# Editing a nanobody against ribosome-binding factor A

A single tyrosine, the only one in its chain, marks a largely helical patch of ribosome-binding factor A from the Patescibacteria group. This protein is the target, and the binder is a nanobody.

Target sequence: MSKRDQRLTEIIRELSAIFFSRQSNRQSLITVTAVESRERGGKAIILITVLPEDQEESALAFARRRLTDLRQYILENSRLGRVPFLKVMIDSGEKNRQKIDEIERKL

Starting nanobody: QVQLVESGGGLVQPGGRLRLSCAASGFDVGLNRMQWYRQSPGTERELVAAIPVIPADIDYGDSVKGRFTISRDNAKTTVYLEMNSLKPEDTATYYCSARIYGNQYWGRGTQVTVSS

Predicted complex (target, then binder):
């Protein structure tokens, strides 16, 4: 991952974390754990965890509905000229590791 | 609703100092990039200083670097502009500003006049 991609993902991670900390309701806490760059910076995947876990589906749907506002927030509060397409996914460390293992296909 | 109210302007001699304040309400100053602009008659508004949300280099206009300092106090919901070594060229109306979800908000401005 390039130095530019590292800076891009760090800015998105920090501002997304702040954005979602303001959006937490009394039912769940959304934590941004990582941001992954794709398509040479054209897409960014925001990984989140949710507490309590039984609120994951609801919180993920909420976060997805807020992505347009999040893009605007990042533009307004950073020096980025453009913000990549944003997606949000649950950070299932084991699930993400398993998806990578499946792609690599161990024999 | 978003409100920004500037204060602390006045008349000062060259080489003097002033501290401008921007009282903000209707949003959290700690969660938004906050800006000071200035405008002299017959000119466009120009950025003086901007304080970021994320710890990073603060933006200053070239003509004020080393002389002006922007800061914020989140507990008081206030942004400051410390102005030192003032010059006649700093004479302007100073505006506090923030852009929030596509809408640009401005205070009414506070006049700073630097005159011998």
């Amino acid at each position: 991952m390039s130095k530019r991609d590292q800076r891009l993902t760090e800015i998105i991670r920090e501002l997304s974390a702040i954005f979602f900390s303001r959006q937490s309701n009394r039912q769940s806490l959304i934590t941004v754990t990582a941001v992954e760059s794709r398509e040479r910076g054209g897409k960014a995947i925001i990984l989140i965890t949710v507490l309590p876990e039984d609120q994951e589906e609801s919180a993920l749907a909420f976060a997805r509905r807020r992505l347009t506002d999040l893009r605007q927030y990042i533009l307004e509060n950073s020096r980025l000229g453009r913000v990549p397409f944003l997606k949000v996914m649950i950070d299932s460390g084991e699930k993400n590791r398993q998806k990578i293992d499946e792609i690599e296909r161990k024999l | 609703q978003v409100q920004l109210v500037e204060s602390g302007g006045g008349l000062v001699q060259p080489g003097g100092r002033l501290r401008l304040s921007c009282a903000a309400s209707g949003f959290d100053v700690g969660l938004n990039r906050m800006q000071w602009y200035r405008q002299s008659p017959g000119t466009e508004r120009e950025l003086v200083a901007a304080i970021p949300v994320i710890p990073a280099d603060i933006d200053y206009g070239d003509s004020v670097k080393g002389r002006f300092t922007i800061s914020r106090d989140n507990a008081k919901t206030t942004v400051y502009l410390e102005m030192n070594s003032l010059k006649p060229e700093d004479t302007a109306t100073y505006y506090c500003s923030a852009r929030i979800y596509g809408n640009q908000y401005w205070g009414r401005g506070t006049q700073v006049t630097v005159s011998s």

Every structure and every effect on binding described here comes from computation, not experiment. Numbering is sequential along each chain and follows no antibody scheme. Each candidate edits the best design so far, initially the starting nanobody, which the model cannot place reliably on the target.

## Candidate 1

Problem: What does Gly102Tyr do in the binder's CDR3 loop?

Solution: It is predicted to be deleterious. An aromatic ring replaces a flexible glycine, but neither version has a dependable placement, so contacts cannot explain the loss.

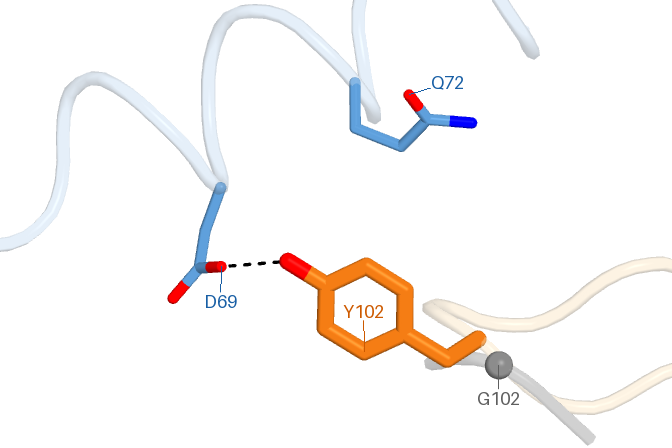
Gly102Tyr near target Asp69 and Gln72, with the old binder overlaid on the new pose, the old residue gray, the new orange and target residues blue. Dashes in these pictures mark polar contacts in a single prediction; the description keeps to bonds found in a majority of the models.

## Candidate 2

Problem: How does Leu31Gln + Ile58Val, spanning CDR1 and CDR2, fare?

Solution: Predicted affinity is lower. One side chain becomes polar and the other shorter, and the binding geometry remains uncertain.

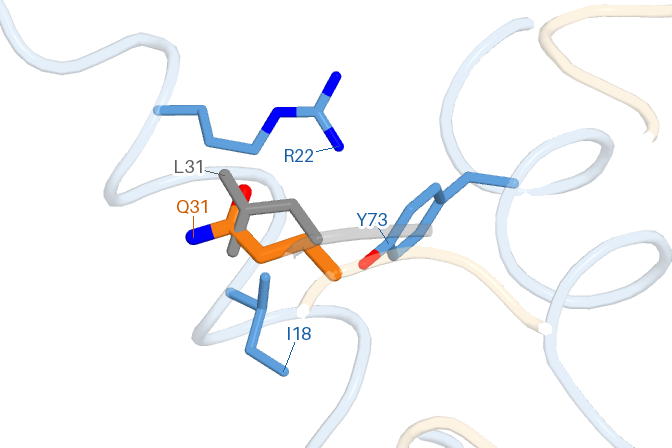
Leu31Gln with target Ile18, Arg22 and Tyr73.

## Candidate 3

Problem: What follows from Asp57Asn in CDR2?

Solution: The candidate comes out behind in the prediction. It loses a negative charge while keeping its shape, but no reliable complex shows whether that is the cause.

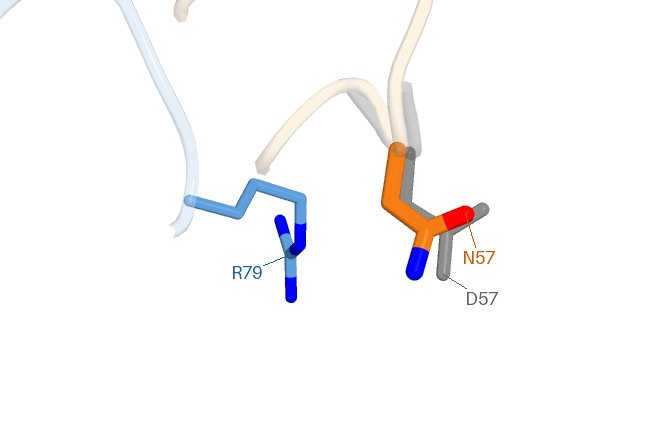
Asp57Asn near target Arg79, with the old binder overlaid on the new pose.

## Candidate 4

Problem: What is the effect of Asp59Glu + Gly102Thr?

Solution: The pair is predicted to be deleterious. A longer CDR2 acid and a branched CDR3 residue leave the placement unresolved.

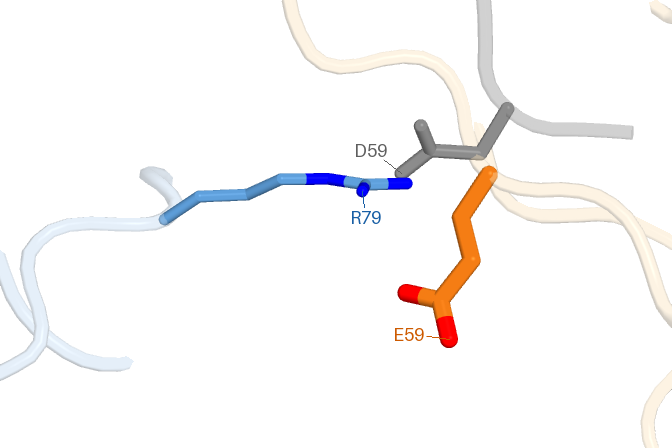
Asp59Glu with target Arg79.

## Candidate 5

Problem: How does Asp28Gln + Gly102Gln, a glutamine each in CDR1 and CDR3, compare?

Solution: Predicted affinity falls, again without trustworthy contacts. Tyrosine, threonine and glutamine at binder position 102 have all accompanied losses, though only tyrosine is tested alone.

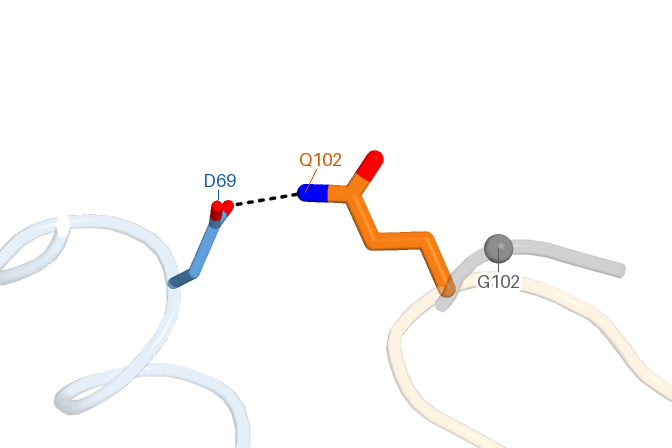
Gly102Gln near target Asp69, with the old binder overlaid on the new pose.

## Candidate 6

Problem: What happens when Asp57Asn + Arg99Gly removes a charge from both CDR2 and CDR3?

Solution: It comes out behind in the prediction, with no settled orientation. Asp57Asn is already unfavorable alone, so the glycine's share is unknown.

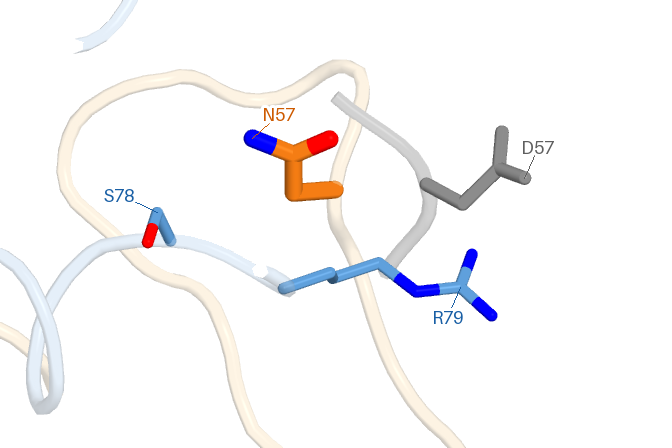
Asp57Asn near target Ser78 and Arg79, with the old binder overlaid on the new pose.

## Candidate 7

Problem: What do the conservative edits Ile58Leu + Tyr101Phe do in CDR2 and CDR3?

Solution: They are predicted to be neutral, although the model now places the binder. Phe101 rests against target Phe19 and Asp69, and its backbone hydrogen-bonds to target Glu76. Leu58 only grazes target Arg79. Neither edit is kept.

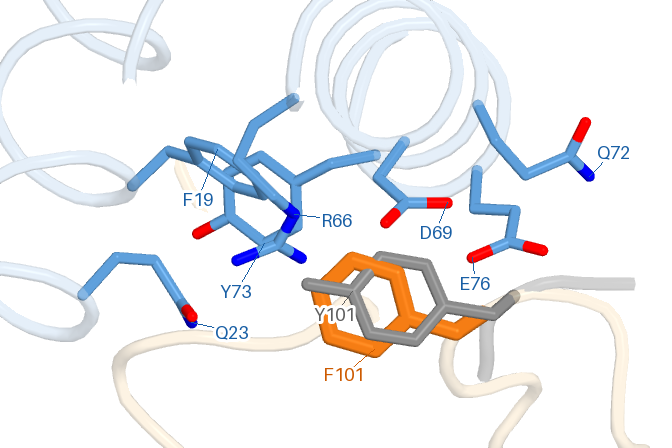
Tyr101Phe with target residues including Phe19, Asp69, Tyr73 and Glu76.

## Candidate 8

Problem: How does Leu31Lys + Ile54Arg fare in CDR1 and CDR2?

Solution: Predicted affinity is lower. Two hydrophobic side chains become positively charged, and no credible interface emerges to show which matters.

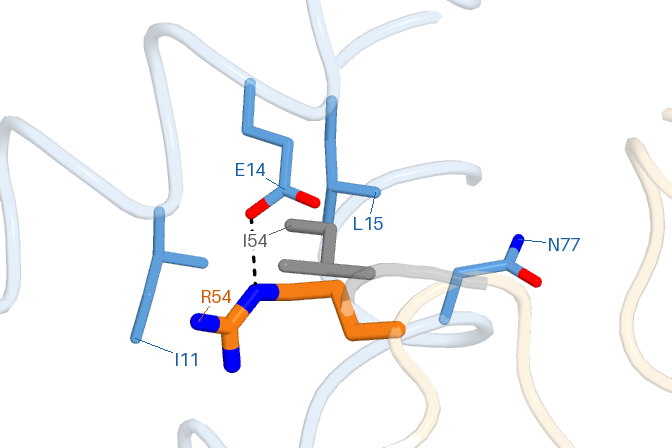
Ile54Arg with target Ile11, Glu14, Leu15 and Asn77.

## Candidate 9

Problem: What results from Leu31Tyr + Arg33Gly, both in CDR1?

Solution: The combination is predicted to be deleterious. It adds a ring and removes a long basic side chain, but the placement is too uncertain to interpret. The starting nanobody remains the best design so far.

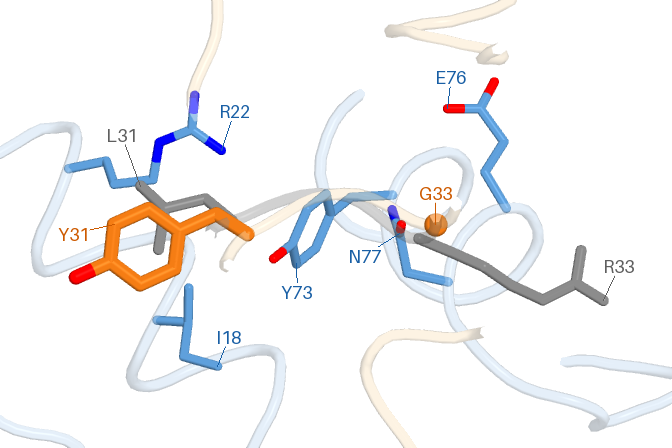
Leu31Tyr + Arg33Gly with target Ile18, Arg22, Tyr73, Glu76 and Asn77.

## Candidate 10

Problem: What does Pro52Ile do in CDR2?

Solution: Predicted affinity is far higher. Where the proline version has no reliable placement, Ile52 lies against the target's loop residues Ser78 and Arg79. Isoleucine offers a branched hydrophobic surface and releases proline's backbone constraint, either of which may help CDR2 settle. This becomes the best design so far.

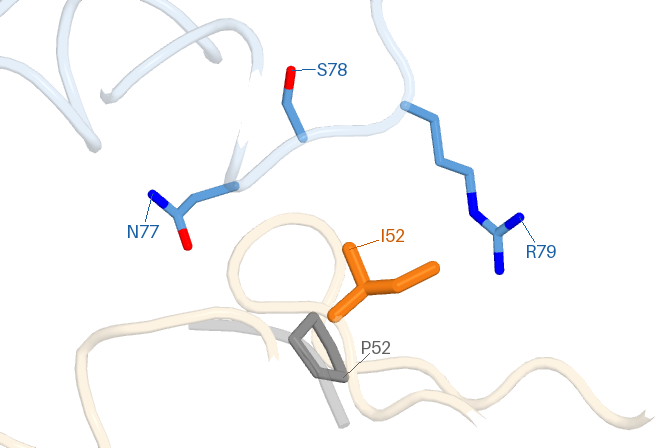
Pro52Ile with target Asn77, Ser78 and Arg79.

## Candidate 11

Problem: What is the effect of Pro55Arg, further along CDR2?

Solution: It comes out far behind in the prediction. Pro55 touches target Arg79, whereas Arg55 forms a salt bridge with target Glu14. Its neighbors shift too: binder Ile52 trades target Arg79 for Asn77, Val53 loses its packing against target Asn77, and Ile54 loses target Glu14. The new ion pair apparently cannot pay for a disturbed loop.

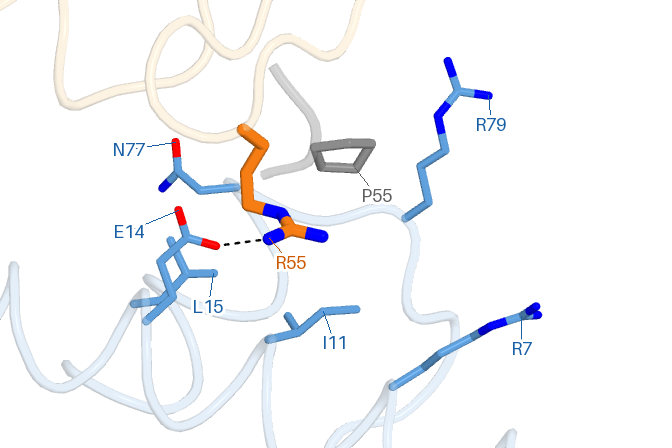
Pro55Arg with target residues including Glu14, Asn77 and Arg79.

## Candidate 12

Problem: How does the smaller, uncharged Pro55Ala compare?

Solution: It is predicted to be strongly deleterious, and the model can no longer position the binder with confidence. Since both a large and a small replacement fare badly, proline's ring probably holds the loop in a useful shape. Pro55 stays.

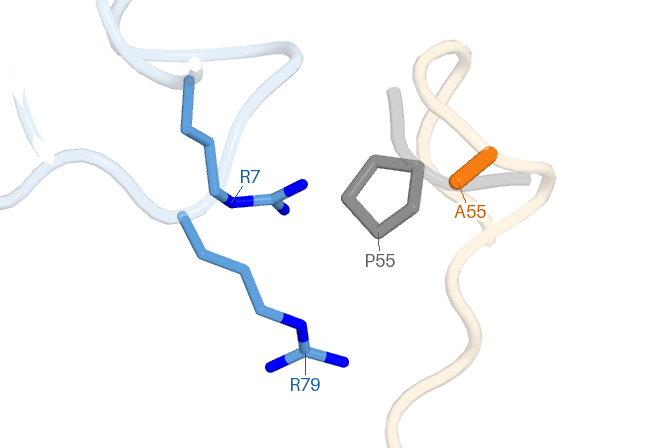
Pro55Ala with target Arg7 and Arg79.

## Candidate 13

Problem: What follows from Ile54Val + Arg99Asn in CDR2 and CDR3?

Solution: The pair is predicted to be beneficial. Like isoleucine, Val54 nestles against target Ile11, Glu14 and Leu15 and makes a backbone-to-backbone hydrogen bond with target Asn77. Asn99 keeps arginine's contact with target Glu76. Binder Val53 gains its own backbone bond to target Asn77, while Pro55 leaves target Arg79.

The smaller valine may let the backbones pair more closely, but this candidate cannot separate the edits. Both are carried forward.

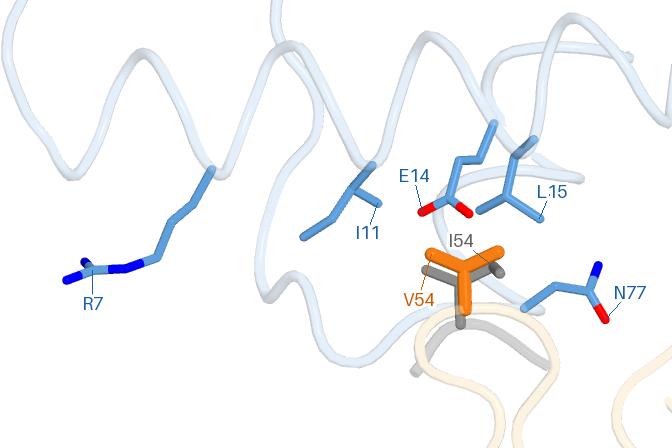
Ile54Val with target residues including Ile11, Glu14, Leu15 and Asn77.

## Candidate 14

Problem: How does Leu31Met + Asn32Phe fare in CDR1?

Solution: It comes out ahead in the prediction. Leu31 touches target Ile18 and Arg22, whereas Met31 reaches Phe19, Arg22 and Tyr73, keeping the backbone hydrogen bond to Tyr73. Asn32 merely brushes target Tyr73 and Asn77, while Phe32 sits against Tyr73. Binder Asp28 also gains a salt bridge with target Arg22.

A flexible methionine and an aromatic ring plausibly cover this aromatic patch better, though neither earns the credit alone. Both join the best design so far.

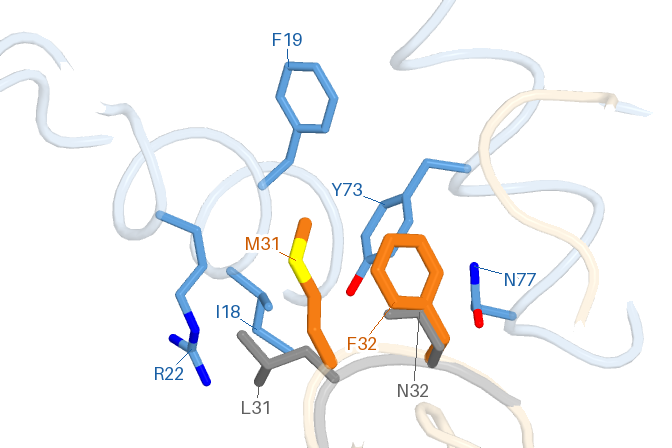
Leu31Met + Asn32Phe with target Ile18, Phe19, Arg22, Tyr73 and Asn77.

## Candidate 15

Problem: What happens with Val54Leu + Tyr101Leu in CDR2 and CDR3?

Solution: Predicted affinity is lower. Leu54 keeps valine's contacts, but binder Val53 loses target Leu15 as Pro55 regains target Arg79. Leu101 keeps tyrosine's contacts with target Asp69, Tyr73 and Glu76 but misses Phe19. Crowding in CDR2, the missing ring in CDR3, or both could be responsible. The edits are dropped.

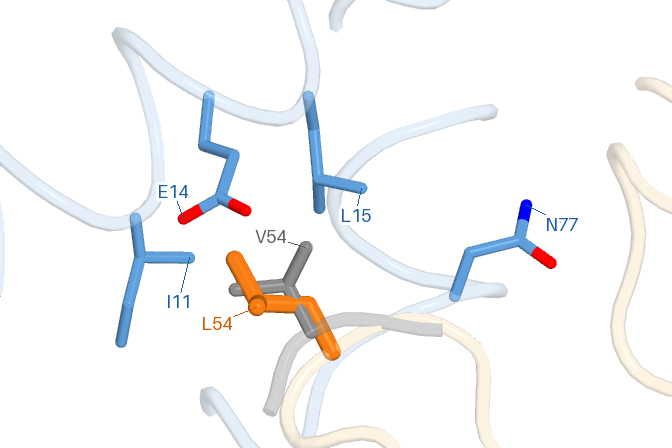
Val54Leu with target Ile11, Glu14, Leu15 and Asn77.

## Candidate 16

Problem: What does restoring the original CDR3 residue with Asn99Arg do?

Solution: It is predicted to be neutral. Either side chain touches target Glu76 without forming a salt bridge, and binder Asp28 adds some packing against target Arg22. This indifference suggests that Val54 supplies the gain in candidate 13, although CDR1 has since changed. Asn99 stays.

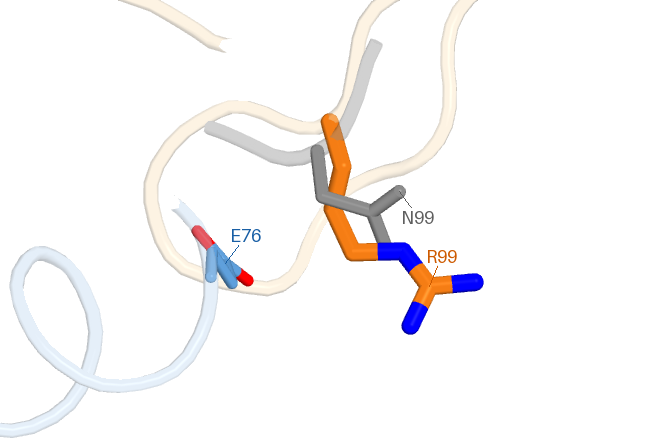
Asn99Arg with target Glu76.

## Candidate 17

Problem: What is the effect of Asp57Ser in CDR2?

Solution: Predicted affinity is about the same. Asp57 lies against target Arg79 and forms a salt bridge with it. Ser57 makes a hydrogen bond instead, and binder Pro55 touches that arginine again. The charge thus seems dispensable here, although Asp57Asn is unfavorable in the starting nanobody. Asp57 stays.

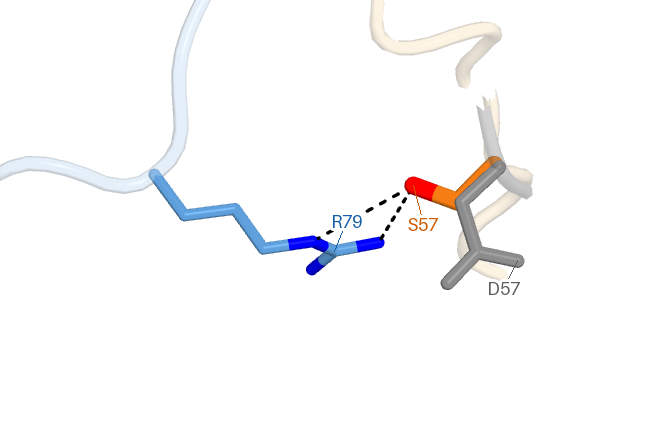
Asp57Ser with target Arg79.

## The overall best design

Candidate 14 is the overall best, carrying Leu31Met + Asn32Phe + Pro52Ile + Ile54Val + Arg99Asn. Its predicted affinity is far higher than that of the starting nanobody, and its interface is modelled with confidence.

Final sequence: QVQLVESGGGLVQPGGRLRLSCAASGFDVGMFRMQWYRQSPGTERELVAAIIVVPADIDYGDSVKGRFTISRDNAKTTVYLEMNSLKPEDTATYYCSANIYGNQYWGRGTQVTVSS

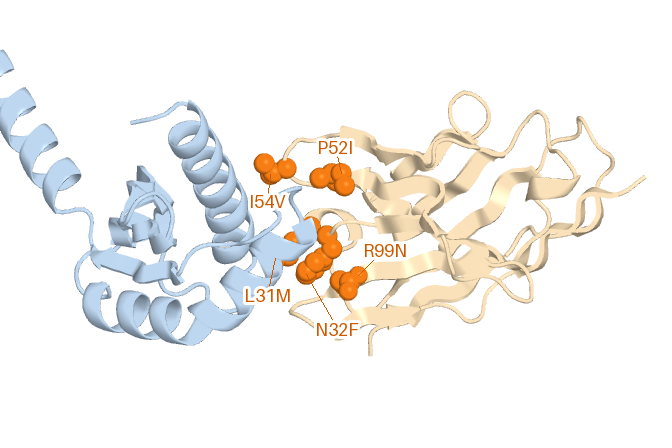
The final complex, with the target pale blue, the binder pale orange and side chains that differ from the start shown as orange spheres.

## What this target wants

The predictions favor a hydrophobic, well-shaped CDR2. Binder Ile52, the edit behind the large predicted gain, meets target Ser78. Val53 and Val54 cover the helical surface around target Leu15, and the Val54 backbone pairs with target Asn77. Proline is preferred at binder position 55.

Around target Phe19 and Tyr73, they favor hydrophobic and aromatic side chains: binder Met31, Phe32 and Tyr101, with the evidence coming from paired edits. Backbone hydrogen bonds link binder Met31 to target Tyr73, binder Arg33 to target Asn77, and binder Tyr101 and Gly102 to target Glu76.

Acidic binder residues meet the target's arginines, Asp28 at Arg22 and both Asp57 and Asp59 at Arg79. Serine also serves at binder position 57, and position 99 accepts asparagine or arginine.

The predictions argue against proline at binder position 52, against replacing Pro55, and against gaining a salt bridge at the expense of neighboring packing. More tentatively, they discourage enlarging Gly102 and introducing leucine at positions 54 and 101 together.